The target is a bacterial YCII-related domain-containing protein: MKKFVVMLKDKKAGELTQELLIQHIEHLRKMNDEGKLFICGPFKDNDKAIQIILCESLGEAINLVESDPFVKEGYYATYEVSELLEANEENNWLIDIPQTKDNLT

The starting binder is a nanobody, numbered sequentially along its chain: ELQLVESGGGLVQAGGSLTVSCAASGDISSYDNLGWSRQAPGKERELVAEIKSDGSTRYADTVKGRFTISRDNAKNTLYLQMNSLKPEDTAMYYCAAIYISPGLFYKHWGQGTQVTVSG

Predicted structure:
């Protein structure tokens, strides 16, 4: 399983109905029940939100986020999906991966 | 950040024509897909037309032969020419830009422009 970071941005103020909110929550519950949601939530600035999705590919992550009613209805006008290369103690904080080597001066 | 601003919407009689425009604040030639979607009251947003970086186009079956998507890279503007308009074409029309690279997907919607077809 890979981690994909979804950043939701450019919230349309005044366009959140109770029905839309409930549909969004049902979408989140479905992903969570399927083991596909690592963490999610809005930022305190009340304009952005994040979802970290667990799945096998960027294409699967895009399909999951585009099934979100907040995305389908354009409540967030902008979204970005990025594959996360997780750095941790077991991989020595990614010191030896090709991306790190390509960036080293 | 990319800004997309739609314009050119309005009231038009059935059988008439209308062009809507989408002005971008950045270089539209750098995006993989540009497109138009629409949303009628009480309905889900649906794809209307899409143009890819290789110039290929795609249209919803409901608009084929009537609508034409085009772009002017020098003006950073996306167009939708709508001919033979029907009342069921009444909707808010949104443009979108999509950027794809290895490990990254980005999509941004404009604010929309209203098209109302009467008669």
């Amino acid at each position: 399983m890979k981690k994909f970071v979804v950043m939701l941005k450019d919230k349309k103020a005044g366009e959140l109905t109770q029905e839309l909110l409930i549909q969004h929550i049902e979408h989140l519950r479905k992903m969570n029940d399927e083991g596909k949601l690592f963490i999610c939530g809005p930022f305190k600035d009340n304009d952005k939100a994040i979802q970290i999705i667990l799945c096998e590919s960027l294409g699967e992550a895009i399909n999951l986020v585009e099934s979100d009613p907040f995305v389908k209805e354009g409540y967030y006008a902008t979204y970005e999906v990025s594959e996360l290369l997780e750095a941790n103690e077991e991989n020595n904080w990614l010191i030896d991966i090709p991306q790190t080597k390509d960036n080293l001066t | 950040e990319l800004q997309l601003v739609e314009s050119g919407g309005g009231l038009v009689q059935a059988g008439g024509s209308l062009t809507v425009s989408c002005a971008a604040s950045g270089d539209i030639s750098s995006y993989d897909n540009l497109g138009w979607s629409r949303q009628a009251p009480g309905k889900e947003r649906e794809l209307v037309a899409e143009i890819k970086s290789d110039g290929s186009t795609r249209y919803a079956d409901t608009v084929k032969g009537r609508f034409t998507i085009s772009r002017d890279n020098a003006k950073n503007t996306l167009y939708l020419q709508m001919n033979s308009l029907k009342p069921e074409d009444t909707a808010m029309y949104y443009c979108a830009a999509i950027y794809i690279s290895p490990g990254l997907f980005y999509k941004h919607w404009g604010q929309g422009t209203q098209v109302t077809v009467s008669g």

All structures and binding effects here are computed predictions, and experiments might show something different.

What does Tyr106Arg, in the binder's CDR3 loop, do to the starting design?

It is predicted to boost binding. The tyrosine packs against target Thr78, whereas the arginine lies against target Glu80 and forms a salt bridge with it, a charge pairing that probably helps. Elsewhere, binder Glu1 gains a salt bridge to target Lys9, and binder His108 loses its hydrogen bond to Thr78. This mutant becomes the template, the design on which further substitutions are made.

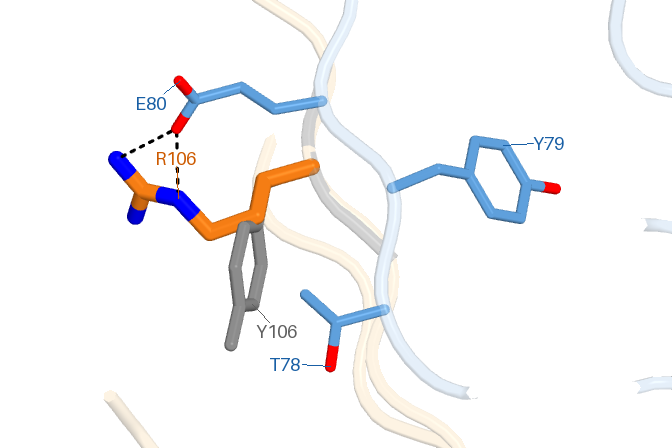
Tyr106Arg, with the old side chain in gray, the new one in orange, and target Thr78, Tyr79 and Glu80 in blue. Each close-up shows one of several predicted models, with close polar atoms joined by dashes; the discussion ignores those that don't recur across predictions.

How does Lys107Leu, at the next CDR3 position, compare with the template?

It is predicted to destabilize the complex severely. Lys107 makes a backbone-to-backbone hydrogen bond with target Tyr79 and also packs against it. With leucine, the binder cannot be placed reliably on the target, so there are no new contacts to explain the loss. Lysine stays.

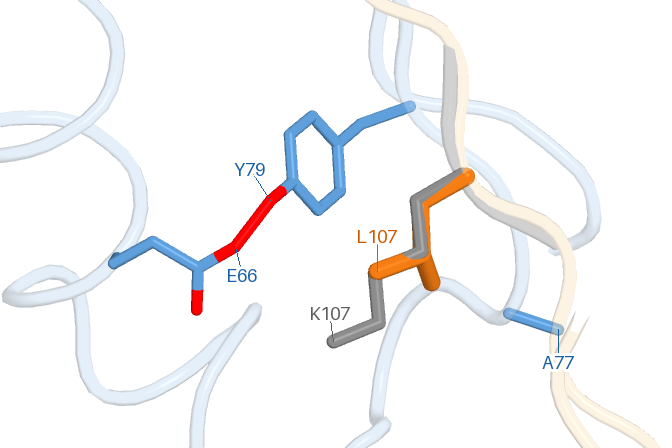
Lys107Leu beside target Glu66, Ala77 and Tyr79.

What happens with the CDR3 combination Leu104Asn/Lys107Leu/His108Asn?

This mutant is a far poorer predicted binder and is set aside. In the template, the three residues rest against target Glu80, Tyr79 and Thr78, respectively, while the mutant has no dependable modelled arrangement. Lys107Leu is damaging enough alone to account for the result, leaving the effect of the asparagines unknown.

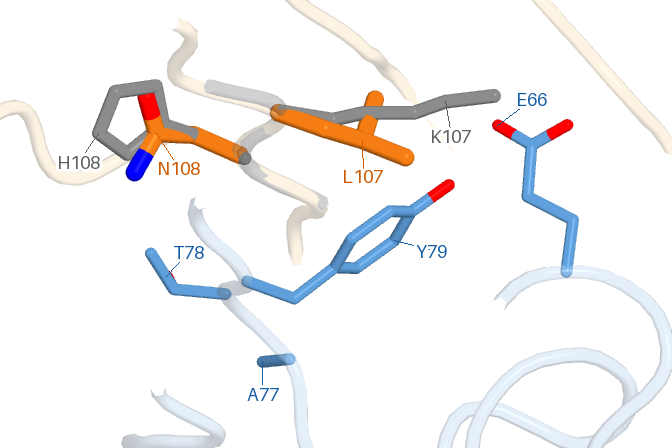
Lys107Leu/His108Asn laid onto the template's pose, near target Glu66, Ala77, Thr78 and Tyr79.

What is the effect of Leu104Phe alone?

It is predicted to stabilize the complex. Leucine packs only against target Glu80, while phenylalanine also reaches Ser82. Side chains two positions apart on a strand point the same way, so a broad ring can plausibly cover both and bury more surface. The gain comes even though binder Glu1 now sits near the similarly charged Glu80. Phe104 joins Arg106 in the template.

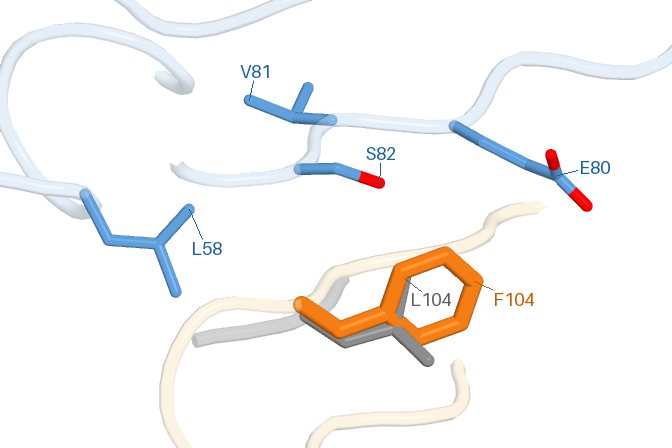
Leu104Phe with target Leu58, Glu80, Val81 and Ser82.

And Phe104Arg, at the same position?

This substitution is predicted to diminish binding. Arginine packs against target Glu80 and forms a salt bridge with it, and binder Glu1 is no longer near that acid, but the packing against target Ser82 is gone. A ring's coverage of the strand seems to be worth more here than another charge pair, perhaps because binder Arg106 already engages Glu80. The template keeps Phe104.

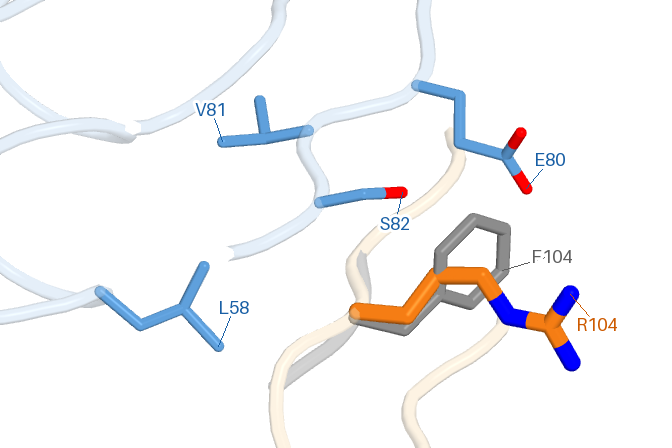
Phe104Arg with target Leu58, Glu80, Val81 and Ser82.

How does the binder respond to Ser101Phe/Phe104Tyr/Phe105Pro in CDR3?

Together these are predicted to destabilize the complex greatly, and none is retained. In the template, Ser101 grazes target Leu58, Phe104 covers target Glu80 and Ser82, and Phe105 packs against target Ile62, Tyr79 and Val81 while hydrogen bonding to the Val81 backbone. No trustworthy structure emerges for the mutant complex. Proline is the likeliest culprit, since it lacks both an aromatic ring and a backbone NH, but its effect is not isolated.

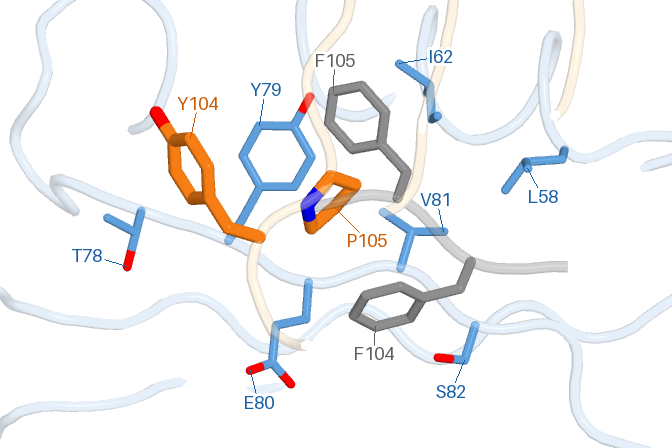
Phe104Tyr/Phe105Pro facing target Leu58, Ile62 and the strand from Thr78 to Ser82.

What comes of giving a CDR3 glycine a side chain, with Gly103Ile?

Predicted binding is essentially unchanged. The glycine's backbone hydrogen bond to target Glu83 gives way to glancing contacts with target Leu58, Val81, Ser82 and Glu83, and binder Phe104 stops packing against Ser82. The small gains may simply offset the losses. Gly103 remains in the template.

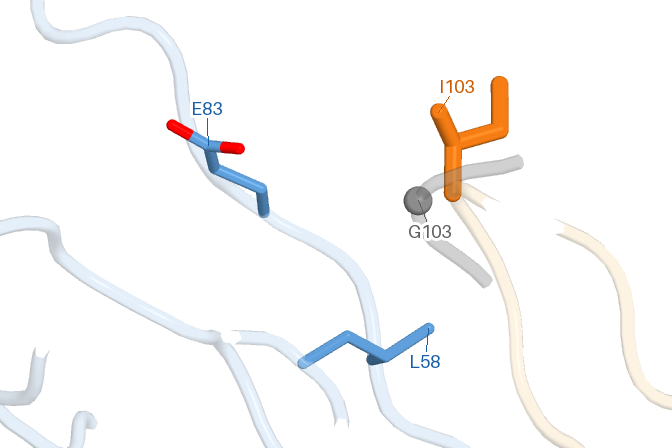
Gly103Ile near target Leu58 and Glu83.

Where does Phe104Thr/Phe105Tyr/Arg106Ile rank?

It is a poorer predicted binder than the template, which stays as it is. Thr104 still packs against target Glu80 and replaces the packing against Ser82 with a hydrogen bond. Tyr105 keeps the backbone bond to target Val81 and contact with Ile62 and Tyr79, but no longer packs against Val81. Ile106 touches Glu80 without a salt bridge, while binder Lys107 gains one with target Glu66. Reduced packing at 104 and 105 could explain the decline, though the three effects cannot be separated.

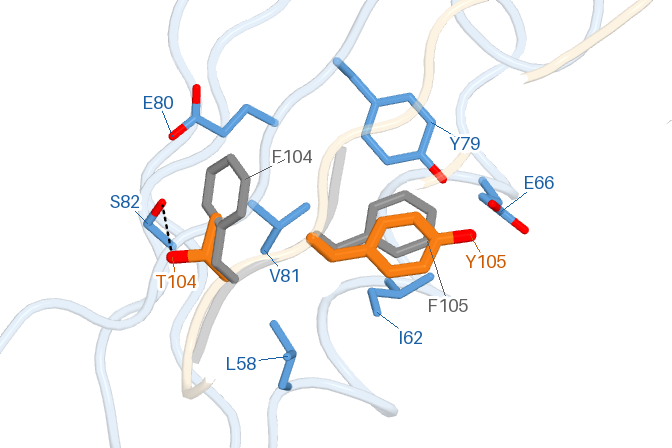
Phe104Thr/Phe105Tyr with target Leu58, Ile62, Glu66 and Tyr79 through Ser82.

What about Phe104Tyr/Phe105Lys/Lys107Tyr?

This set is predicted to diminish binding sharply and is not carried forward. The original residues line the target strand from Tyr79 to Ser82, but where their replacements sit is too uncertain to say. One plausible cost is putting a charged lysine where Phe105 meets the largely nonpolar target Ile62, Tyr79 and Val81. Losing Lys107 may also contribute.

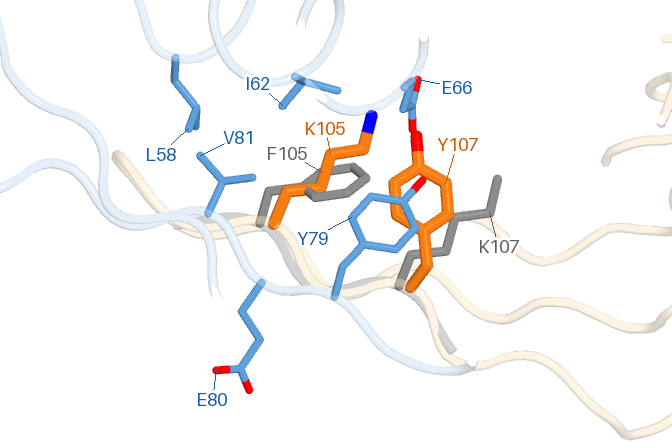
Phe105Lys/Lys107Tyr laid onto the template's pose, with target residues including Ile62, Glu66, Tyr79 and Val81.

What does reversing a charge with Lys107Asp do?

It is predicted to destabilize the complex markedly. Lysine's packing and backbone bond with target Tyr79 give way to an unresolved binding mode. Aspartate is short, generally suits strands poorly and might be repelled by nearby target Glu66, although no modelled contact confirms these explanations. The template retains Lys107.

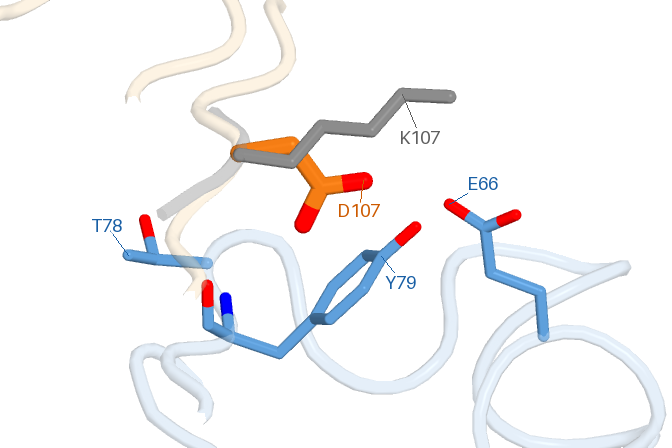
Lys107Asp laid onto the template's pose, beside target Glu66, Thr78 and Tyr79.

How does Asp32Asn/Phe104Tyr/Arg106Ile, spanning CDR1 and CDR3, fare?

It is a better predicted binder and becomes the new template. Tyr104 keeps the ring packing against target Glu80 and Ser82 and adds a hydrogen bond to Glu80. Ile106 gives up the salt bridge but packs against both target Thr78 and Glu80, and its branched shape is well suited to an extended backbone. Binder residue 32 makes no lasting target contact before or after. Binder Ile100 also settles against target Leu58, while framework Gln39 loses its hydrogen bond to target Glu73. Fuller coverage of the strand is a reasonable explanation, but the credit belongs to the three substitutions together.

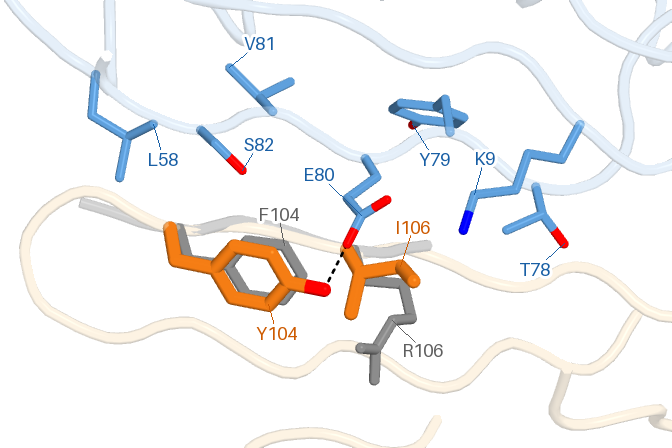
Phe104Tyr/Arg106Ile with target Lys9, Leu58 and Thr78 through Ser82.

What does Lys107Val do on this template?

It leaves predicted binding about level, so lysine is kept. Valine preserves both the backbone hydrogen bond and the packing with target Tyr79, although binder His108 no longer packs against target Thr78. A positive charge at 107 therefore appears dispensable, at least here. Valine's preference for strands might explain why it fares better than leucine or aspartate, but those were tested on earlier templates.

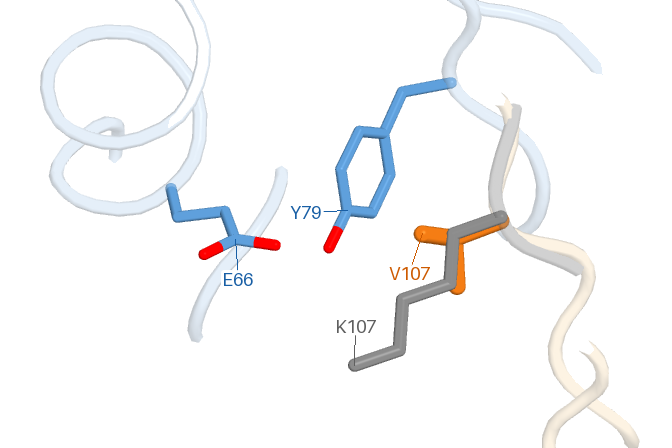
Lys107Val beside target Glu66 and Tyr79.

What is the result of Ile100Thr/Tyr104Leu/Ile106Tyr, all in CDR3?

The combination is predicted to diminish binding greatly and is dropped. Thr100 loses contact with target Leu58. Leu104 packs against target Glu80 without the hydrogen bond or the reach to Ser82, and Tyr106 packs against target Thr78 alone. Binder His108 also comes away from Thr78. The interface seems to thin at several places at once, and the restored bond between binder Gln39 and target Glu73 does not compensate.

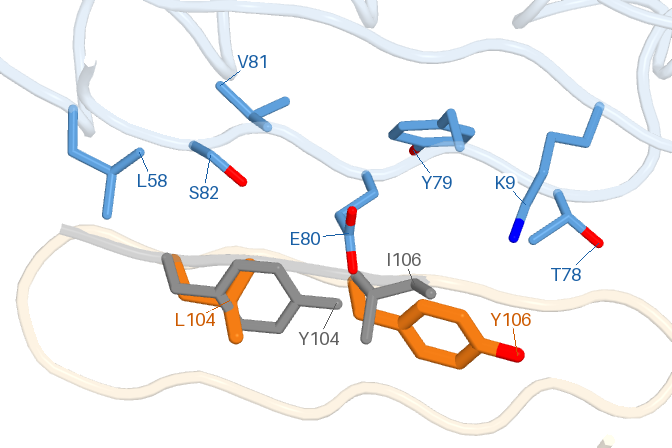
Tyr104Leu/Ile106Tyr with target Lys9, Leu58 and Thr78 through Ser82.

How does Ser101Glu affect the complex?

Its predicted stability hardly changes. Serine and glutamate both only brush target Leu58, which suggests that this CDR3 position is peripheral enough to accept a charge without gain or penalty. The template keeps serine.

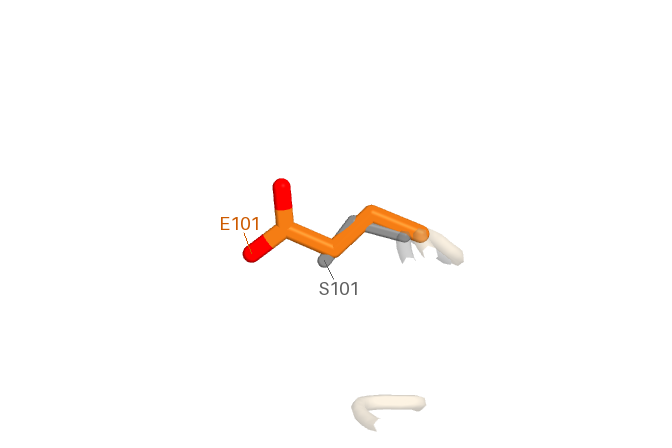
Ser101Glu, with no target residue close enough to be drawn.

What follows from Ile100Thr/Ser101Gly/Tyr104Arg?

This mutant is predicted to destabilize the complex and is not adopted. Thr100 again loses the packing against target Leu58, which Gly101 skims just as serine does. Arg104 forms a salt bridge with target Glu80 in place of tyrosine's hydrogen bond and packing, and binder Ile106 stops packing against target Thr78. The result agrees with the earlier preference for a ring over arginine at 104, though the other substitutions may share the cost.

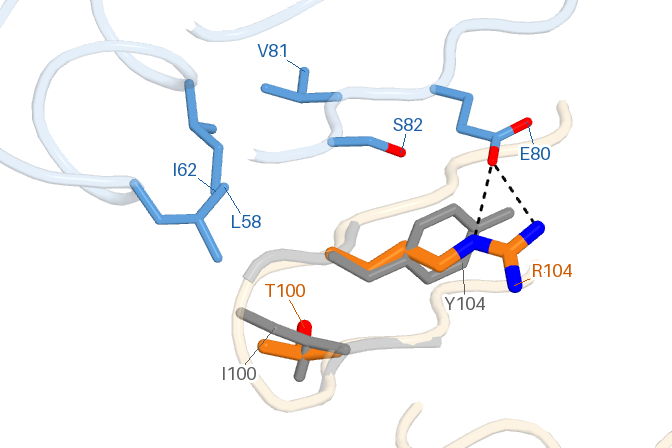
Ile100Thr/Tyr104Arg near target Leu58, Ile62, Glu80, Val81 and Ser82.

How does Ile100Leu compare?

It is an approximately equal predicted binder, and isoleucine stays. Packing against target Leu58 is exchanged for lighter contact with both Leu58 and Ile62. This nonpolar helix surface appears to accept either shape of hydrophobic side chain.

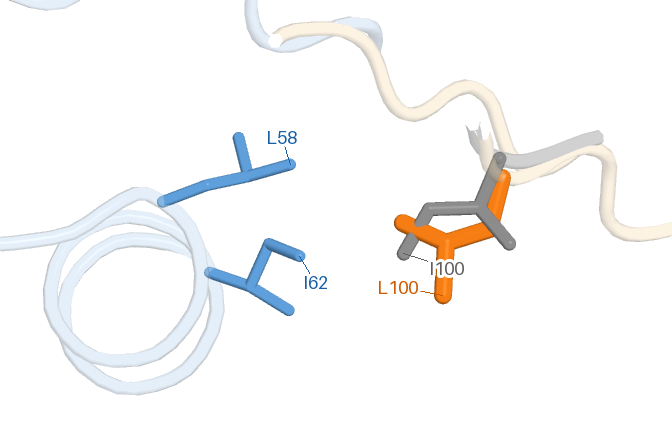
Ile100Leu beside target Leu58 and Ile62.

What happens with Ile106Tyr by itself?

It is predicted to diminish binding. Tyrosine packs against target Thr78 and Glu80 just as isoleucine does, so its own contacts do not explain the decline. Around it, binder His108 loses its packing against Thr78, and binder Glu1 loses both its salt bridge to target Lys9 and its unfavorable proximity to target Asp10. Binder Gln39 regains its bond to target Glu73. The bulkier ring may be displacing its neighbors, and Ile106 is retained.

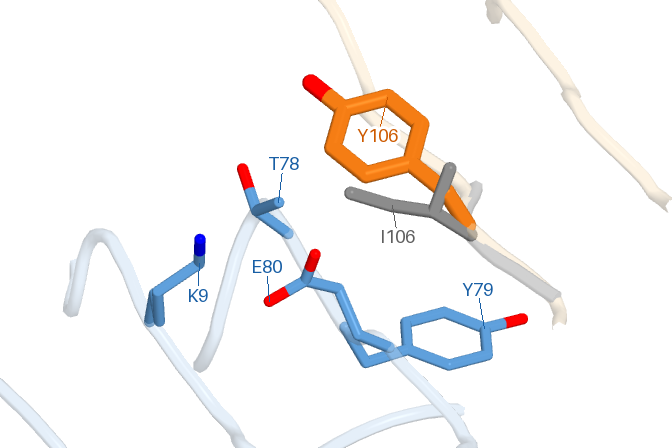
Ile106Tyr with target Lys9, Thr78, Tyr79 and Glu80.

And Ile106Asn?

This is a poorer predicted binder, leaving the template unchanged. Asparagine still packs against target Glu80 but not Thr78, and the bond from binder Gln39 to target Glu73 returns. A small polar amide probably covers the threonine's methyl group less well than isoleucine does.

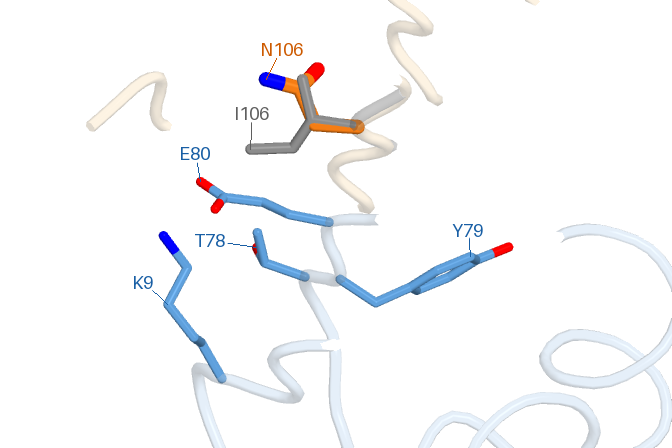
Ile106Asn with target Lys9, Thr78, Tyr79 and Glu80.

Which design comes out best overall?

The Asp32Asn/Leu104Tyr/Tyr106Ile mutant of the starting nanobody is a far better predicted binder than the original, and its interface is modelled with confidence: ELQLVESGGGLVQAGGSLTVSCAASGDISSYNNLGWSRQAPGKERELVAEIKSDGSTRYADTVKGRFTISRDNAKNTLYLQMNSLKPEDTAMYYCAAIYISPGYFIKHWGQGTQVTVSG

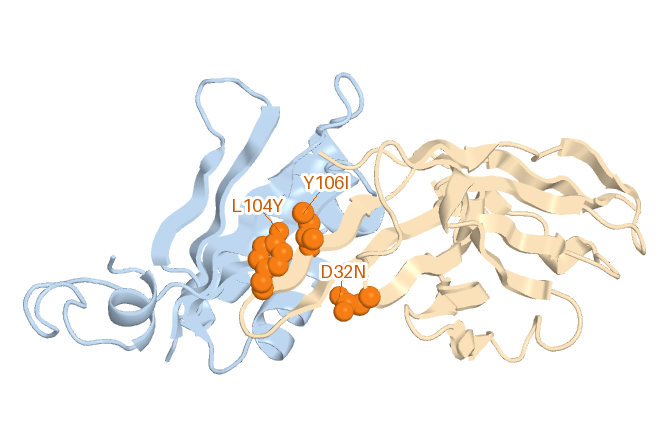
The whole final complex, with the target in pale blue, the binder in pale orange and the side chains that differ from the start as orange spheres.

What does this target want from a binder?

The predictions favor an extended CDR3 paired with the target strand from Ala77 to Glu83. Binder Gly103, Phe105, Lys107 and framework Trp109 make backbone hydrogen bonds to target Glu83, Val81, Tyr79 and Ala77, respectively.

Along that stretch of the binder, they favor an aromatic ring at 104 to span target Glu80 and Ser82, and phenylalanine at 105 to meet target Leu58, Ile62, Tyr79 and Val81. At 106, isoleucine outperforms tyrosine and asparagine. Arginine also outperforms tyrosine there, but is never compared with isoleucine in isolation. Lysine or valine serves at 107, isoleucine or leucine at 100 covers the nonpolar helix surface, and positions 101 and 103 show some tolerance.

The predictions disfavor leucine or aspartate at 107 and arginine in place of the ring at 104. Proline or lysine at 105 and threonine at 100 also look risky, though they appear only in combinations. Overall, an added salt bridge or hydrogen bond does not reliably make up for lost packing along the strand.